The target is a nuclear transport factor 2 family protein from an unclassified Pelagibacterium.

Target sequence: MKRAKSDFDAFFQSYVRAYNRSLGESVDVHGIRSHFSESFIAAGPGTVMTGDNDETFTETLQKGYAFYKSIGTRRMEVTSVEVTDIDEEHYLAKVGYQAQYEKDGEAIAIPFCVSYLLEERDGRLKVFGFVAGDEMELYRQHGLIER

Starting nanobody, numbered sequentially along the chain: QVQLQESGGGLVQAGGSLTLSCAVSGLTSSNYVIGWFRQAPGKEREFVAAILWGNGRTYYTDSVKGRFTISRDNAKNTVFLQMNSLKPEDTAVYYCAAQEIFFSPFGILRGDFDYWGQGTQVTVSS

The predicted pose of the binder on its target:
């Protein structure tokens, strides 16, 4: 089934809304996890890992958001969604983001991209893999972390 | 709390072999990198080898490739460093260390190596 571009835009807007809610009082675990398949591949500089969409993922998310709050993260926005059909049930989406931070009263904005592998699952889109850049290096370059 | 304890160091002749062990406890998930570092007298600590606890993927510094092998036994909660063809320049205190890795909505977050063992001495004589 071929999807309209607007479905992908809505998917990543929903994902980012769950992210932004999670910068508040508590992590929106359901909102985030509902975007992922049962298992997924995560890749970045020098590493390829597997993850399972279970309680381990919940624990990892809690730790990740604690880190994001600690560096002053205020808001994430989707800036672009570029989709390539692989077949009728699989897609590649290159997504541009802009993250906004506050540190010592100074506003900092960082653009970045993540590539996602998406599948059709019971009429819904699910992430079954992603490839990302070096987040920690970006944070160092912008003075958000020093050590 | 993650705890690491090295063993297996000692004195060995050049060309010889040693196996170091690192007993690992307190891992809260499979998302850790366990690594070996070494520090020779008067030098900075340097990376030697690492293994992802969850899937066994390994990494090596160039000077030990082909001579050293890192491995894990998850049933025994132990990481091993097999050191072959040892050279006098391999003389150092060897440290086991752990780094937590997190999945994030936008990638993989890597902490620093925050957990360290006390070290084990390896001395290679000519």
């Amino acid at each position: 089934m071929k999807r309209a571009k607007s479905d992908f835009d809505a998917f990543f807007q929903s994902y980012v809304r769950a992210y932004n809610r999670s910068l508040g009082e508590s992590v929106d675990v359901h909102g985030i996890r509902s975007h992922f398949s049962e298992s997924f591949i995560a890749a970045g500089p020098g590493t390829v890992m597997t993850g399972d969409n279970d309680e381990t993922f919940t624990e990892t998310l809690q730790k990740g958001y604690a880190f994001y709050k600690s560096i002053g993260t205020r808001r994430m926005e989707v800036t672009s969604v570029e989709v390539t059909d692989i077949d009728e049930e699989h897609y590649l989406a290159k997504v541009g983001y802009q993250a906004q931070y506050e540190k010592d009263g100074e506003a900092i904005a960082i653009p970045f991209c993540v590539s996602y592998l998406l599948e059709e699952r019971d009429g819904r889109l699910k992430v079954f893999g992603f490839v990302a850049g070096d987040e920690m290096e970006l944070y160092r370059q912008h003075g958000l972390i020093e050590r | 709390q993650v705890q690491l304890q090295e063993s297996g160091g000692g004195l060995v002749q050049a060309g010889g072999s040693l196996t170091l062990s690192c007993a690992v406890s307190g891992l809260t998930s499979s998302n850790y990198v366990i690594g070996w570092f070494r520090q020779a007298p008067g030098k900075e600590r340097e990376f030697v080898a690492a293994i992802l606890w969850g899937n066994g993927r390994t990494y090596y510094t160039d000077s030990v490739k082909g001579r050293f092998t890192i491995s894990r036994d998850n049933a025994k909660n132990t990481v091993f460093l097999q050191m072959n063809s040892l050279k006098p320049e391999d003389t150092a205190v060897y440290y086991c260390a752990a780094q937590e890795i997190f999945f994030s909505p936008f990638g993989i977050l890597r902490g620093d190596f925050d957990y360290w063992g006390q070290g084990t001495q390896v001395t290679v004589s000519s």

All structures and binding effects described here are computed, not measured.

The first variant makes the mutations L52V, Y59S and P105V in the starting nanobody, which serves as the template. In CDR2, Leu52 grazes target Thr47 and Val48, and Tyr59 hydrogen-bonds to the backbone of target Gly46. In CDR3, Pro105 rests against target Tyr15, Tyr19 and Tyr65, its backbone bonding to Tyr15 and Tyr116. Predicted binding is essentially unchanged. Both mutated CDR2 positions disengage and the Tyr116 bond disappears, but Val105 adds target Ile32 and binder Arg57 meets target Thr47, perhaps in compensation.

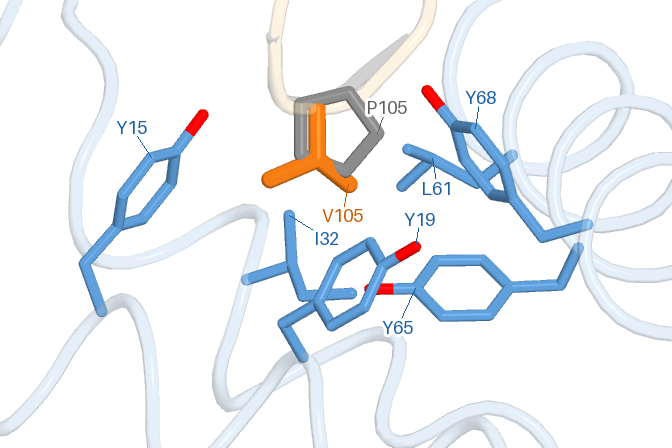
P105V near target Tyr15, Tyr19, Ile32 and Tyr65, with the old side chain gray, the new one orange and target residues blue. Throughout, dashed lines are the polar contacts of just the one model drawn; the text goes by what most predictions agree on, which may be fewer bonds.

S29N and R110Q alter two marginal contacts: Ser29 brushes target Thr56, and Arg110 brushes target Gly46, Thr47 and Met136. The pair is predicted to be tolerated. Both new amides remain peripheral, which probably explains the indifference.

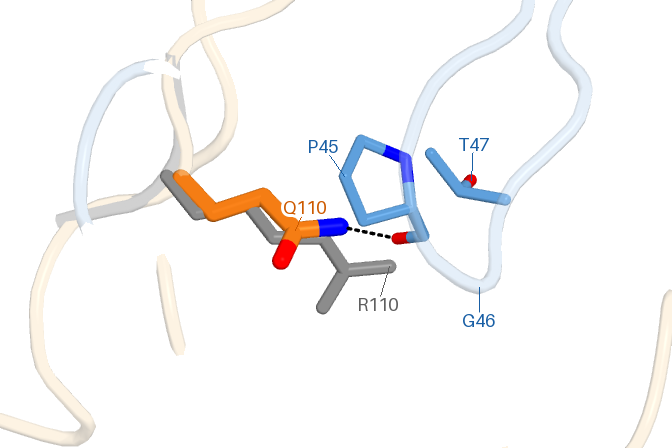
R110Q beside target Pro45, Gly46 and Thr47.

F102L replaces a ring lying against target Lys63. The mutation is computed to be neutral. Leucine retains that contact and adds target Thr60, suggesting that aromaticity is dispensable here.

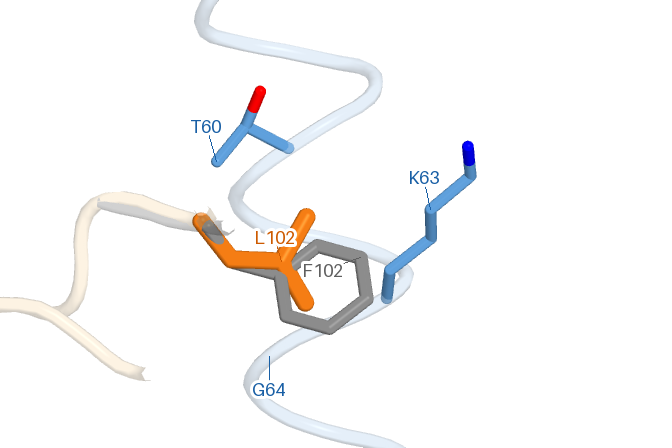
F102L with target Thr60, Lys63 and Gly64.

T28P, I101Q and L109T come together. Thr28 hydrogen-bonds to target Lys63, Ile101 touches target Met49, and Leu109 sits among target Gly64, Phe67, Tyr68 and Glu135. This variant underperforms in silico, and its placement on the target is uncertain. Losing a hydroxyl and making two hydrophobic contacts more polar could each contribute.

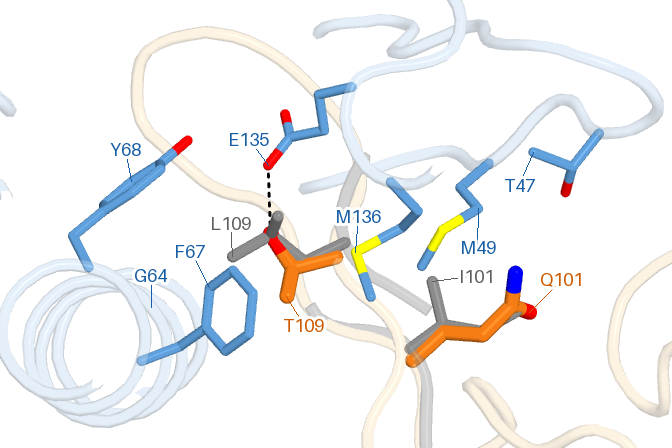
L109T and I101Q with target Met49, Phe67, Tyr68 and Glu135.

I101L alone changes the branching of a side chain that touches target Met49. Predicted binding holds steady. Leucine meets the same methionine, so either aliphatic shape appears to serve.

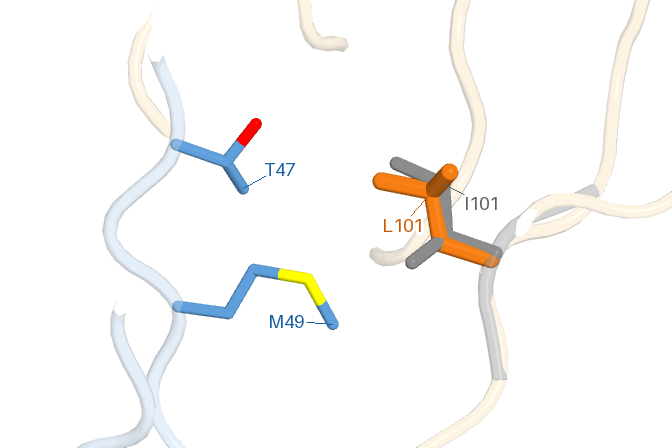
I101L next to target Thr47 and Met49.

F103R is paired with P105V. Phe103 contacts target Phe40, Ala42, Met49, Gly51, Phe57 and Thr60, while Pro105 lies among the target's tyrosines. The combination is predicted to impair binding, and no reliable complex emerges. Since P105V was tolerated in other company, the likelier cause is arginine's charge entering a largely nonpolar site.

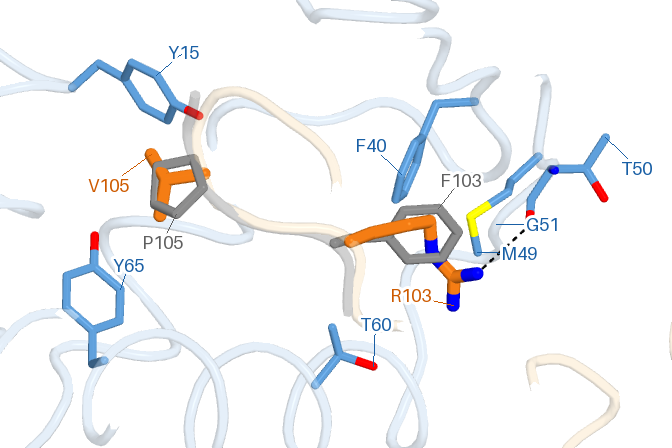
F103R and P105V among target Tyr15, Phe40, Met49 and Tyr65.

G107F adds a ring where glycine only skims target Phe130, Ala132 and Glu135. It is computed to be unfavorable. The binding geometry is unresolved, but there may be too little room for the ring, or the loop may need glycine's conformational freedom.

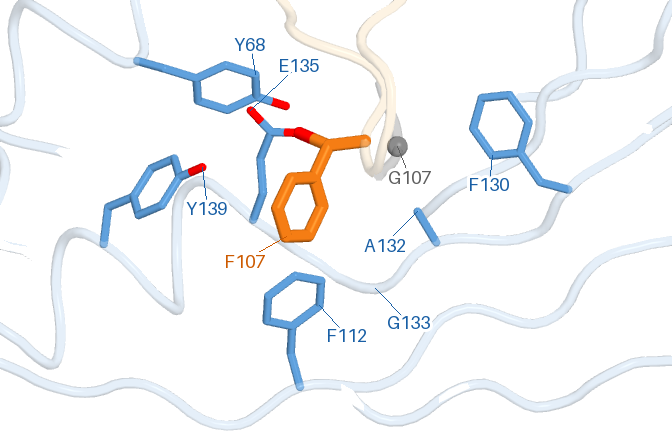
G107F near target Phe130, Ala132 and Glu135.

F102G removes the side chain lying against target Lys63. Predicted binding is weaker, with no dependable arrangement of the partners. Given that leucine suffices, glycine probably offers too little packing surface or loosens the loop.

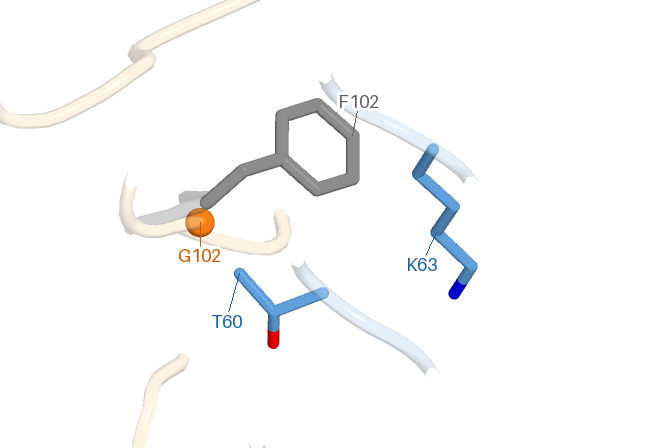
F102G beside target Thr60 and Lys63.

The next variant combines N31D, F106S and L109G. Asn31 touches target Met49, Phe106 nestles among target Tyr19, Met76, Tyr97 and Phe112, and Leu109 covers the patch around target Phe67 and Tyr68. The set is predicted to be severely damaging. No trustworthy pose remains; stripping away two large hydrophobic side chains is a plausible cause, although the added charge may also matter.

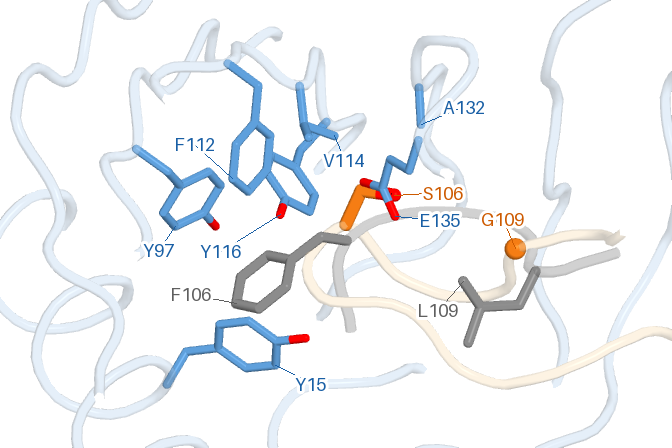
F106S and L109G with target Tyr15, Tyr97, Phe112 and Glu135.

F102Y adds a hydroxyl to the ring beside target Lys63. In silico, the variant matches the template. Tyrosine, like leucine, contacts target Thr60 and Lys63, consistent with a need for bulk of no particular shape.

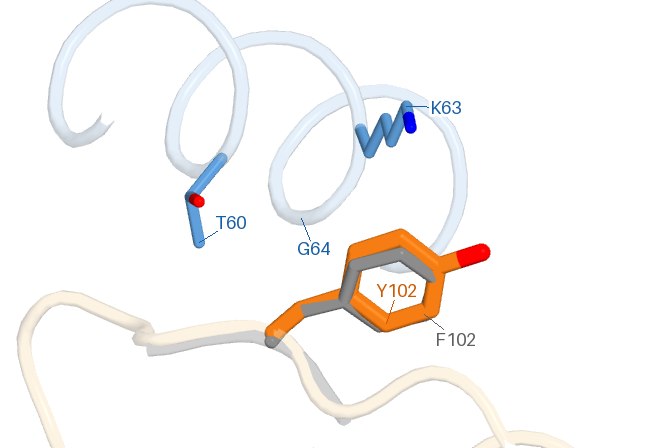
F102Y with target Thr60, Lys63 and Gly64.

G54N, S104T and R110K span two loops. Gly54 has no stable partner, Ser104 touches and hydrogen-bonds to target Tyr68, and Arg110 lies loosely near target Gly46, Thr47 and Met136. Predicted binding is stronger, and this variant becomes the template. Asn54 lies against target Met49 and hydrogen-bonds to both backbone and side chain of target Thr50. Thr104 preserves the Tyr68 interactions, while Lys110 bonds to the backbone of target Pro45 and touches Thr47. The added hydrogen bonds may explain the gain, though no mutation is tested alone.

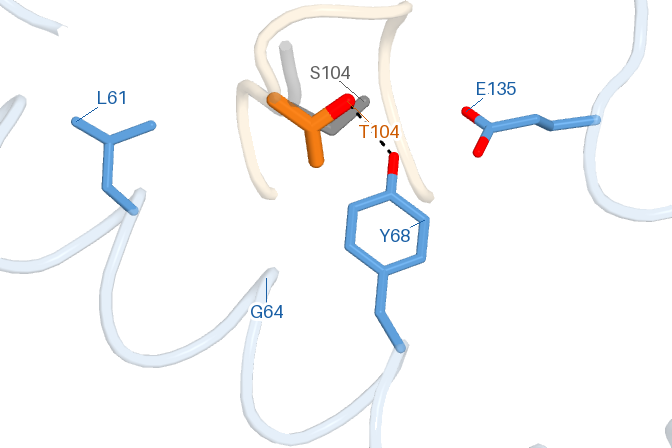
S104T near target Leu61, Gly64, Tyr68 and Glu135.

N31T replaces an amide that, in this template, touches target Met49 and hydrogen-bonds to target Thr60. The mutation is computed to be unfavorable. Threonine keeps the Met49 contact but loses the bond, and binder Asn54 loses its bond to the target Thr50 side chain. New contacts from binder Ser29 and Ser30 apparently fail to compensate.

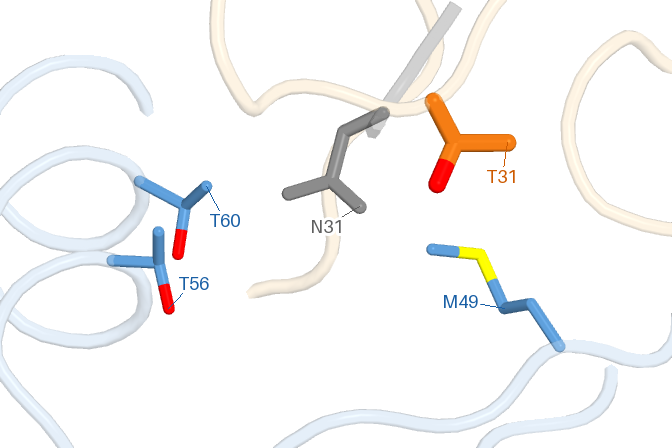
N31T with target Met49, Thr56 and Thr60.

F103I and D112F change, respectively, the ring lodged by target Phe40, Met49 and Phe57 and an aspartate with no lasting contact. The variant outperforms the template in silico and replaces it. Ile103 contacts target Phe40, Ala42, Met49 and Phe130. The binder's new Phe112 lies against target Met136 and Arg147, and binder Asp114 gains a salt bridge to that arginine. Extending the interface while keeping position 103 nonpolar is a likely reason, but the two contributions cannot be separated.

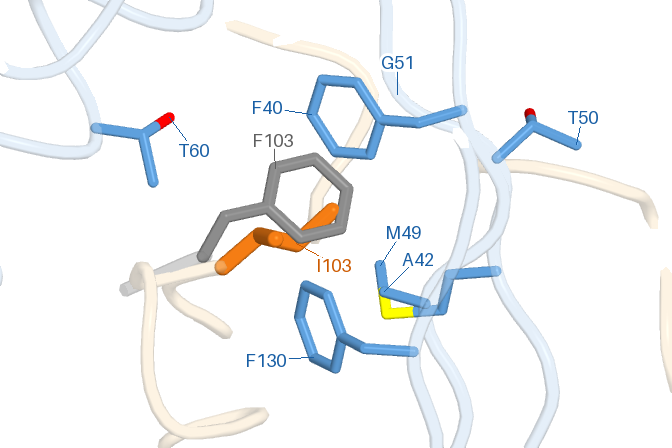
F103I among target Phe40, Ala42, Met49 and Phe130.

Y59F and D114N remove a hydroxyl and a charge. Tyr59 now hydrogen-bonds to target Thr47 and the Gly46 backbone, and Asp114 pairs with target Arg147. Predicted binding is much weaker. Phe59 merely grazes Gly46, Asn114 disengages, and binder Asn31 and Asn54 also lose hydrogen bonds. Because Y59S was tolerated in an earlier combination, the salt bridge may be the greater loss, although the templates differ.

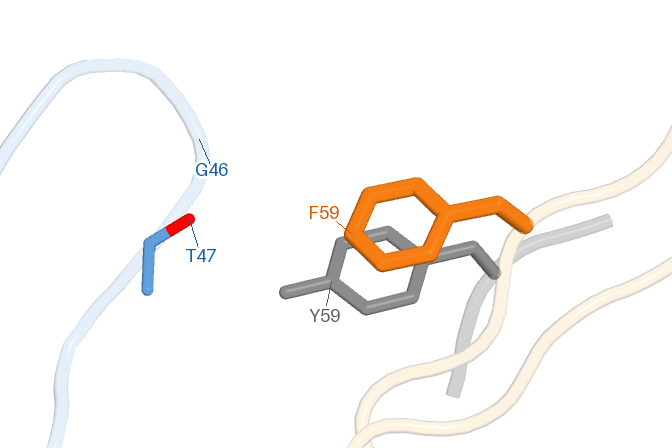
Y59F beside target Gly46 and Thr47.

L109R puts a charge where leucine contacts target Gly64, Phe67, Tyr68 and Glu135. It is predicted to impair binding. Arginine touches target Phe67, Glu135 and Met136 but leaves Tyr68 and forms no salt bridge with the glutamate. The cost of desolvating it probably goes unrepaid.

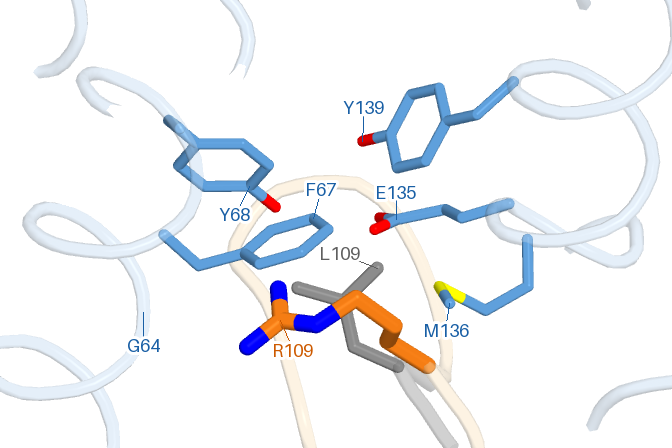
L109R with target Phe67, Tyr68, Glu135 and Met136.

G111M adds a side chain at a position with no persistent target contact. The mutation is computed to be favorable and joins the template. Met111 reaches target Phe67 and Met136, and its flexible, nonpolar chain likely extends the hydrophobic patch around binder Leu109. Other contacts shift too: binder Pro105 gains target Ile32 and Phe36, and target Thr60 bonds to the backbone of binder Ile103 instead of binder Asn31.

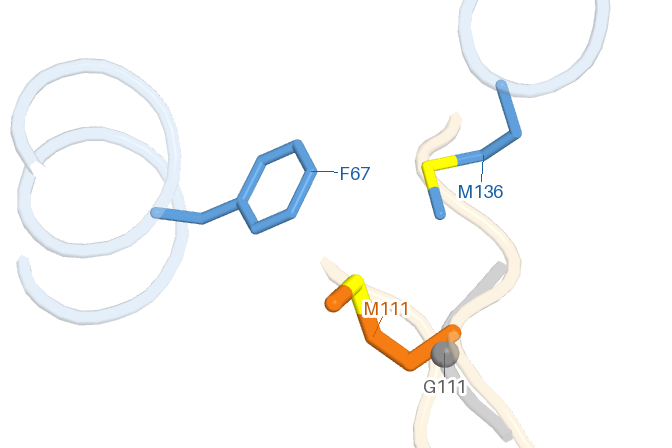
G111M beside target Phe67 and Met136.

N54Y, L109Y and D114E alter three engaged residues. Asn54 touches target Met49 and bonds to Thr50, Leu109 contacts target Phe67, Tyr68, Glu135 and Met136, and Asp114 pairs with target Arg147. The variant underperforms in silico by a wide margin. Tyr109 keeps leucine's contacts and adds hydrogen bonds to target Tyr68 and Tyr139, but Tyr54 loses the Thr50 bonds and Glu114 loses the salt bridge despite its conserved charge. These losses may dominate, leaving the effect of Tyr109 itself unknown.

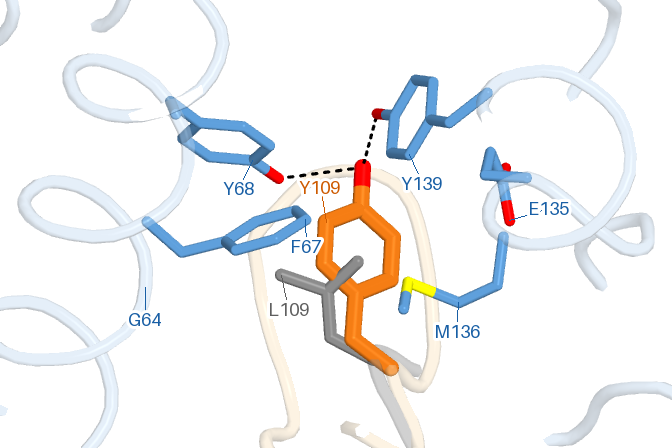
L109Y among target Phe67, Tyr68, Met136 and Tyr139.

The best design carries G54N, F103I, S104T, R110K, G111M and D112F. Its predicted binding is much stronger than that of the starting nanobody, and its interface is modelled with confidence.

Final sequence: QVQLQESGGGLVQAGGSLTLSCAVSGLTSSNYVIGWFRQAPGKEREFVAAILWNNGRTYYTDSVKGRFTISRDNAKNTVFLQMNSLKPEDTAVYYCAAQEIFITPFGILKMFFDYWGQGTQVTVSS

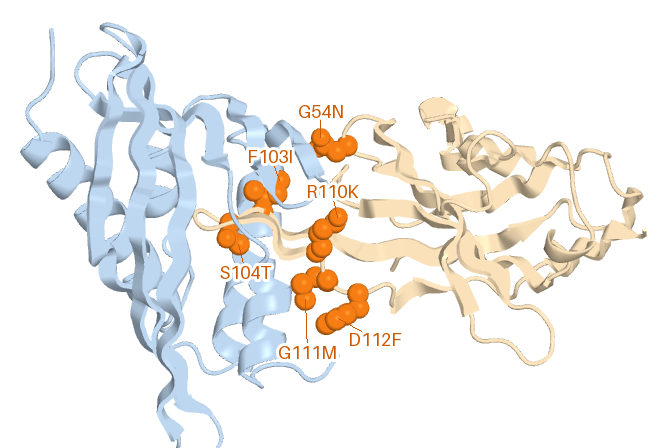
The final complex, with the target pale blue, the binder pale orange and side chains that differ from the start as orange spheres.

The predictions favor a largely hydrophobic CDR3. Binder Pro105 and Phe106 occupy the aromatic-rich region around target Tyr15; nonpolar residues at binder positions 101, 103 and 108 gather around target Met49; and binder Leu109, Met111 and Phe112 cover the surface around target Phe67 and Met136. Binder position 101 accepts isoleucine or leucine, and 102 accepts phenylalanine, leucine or tyrosine. Around this core, the favored polar groups are a hydroxyl at 104 for target Tyr68, asparagine at 54 for target Thr50, asparagine at 31, and aspartate at 114 for target Arg147. Binder Asn55, Tyr59 and Lys110 add hydrogen bonds along target Gly46 to Val48.

Single mutations argue against threonine at 31, glycine at 102, a bulky ring at 107 and arginine at 109. Less directly, the combined variants predict a penalty for placing charge at 103, shrinking 106 or 109, or disturbing the polar contacts at 54 and 114, even with a seemingly conservative replacement for the aspartate.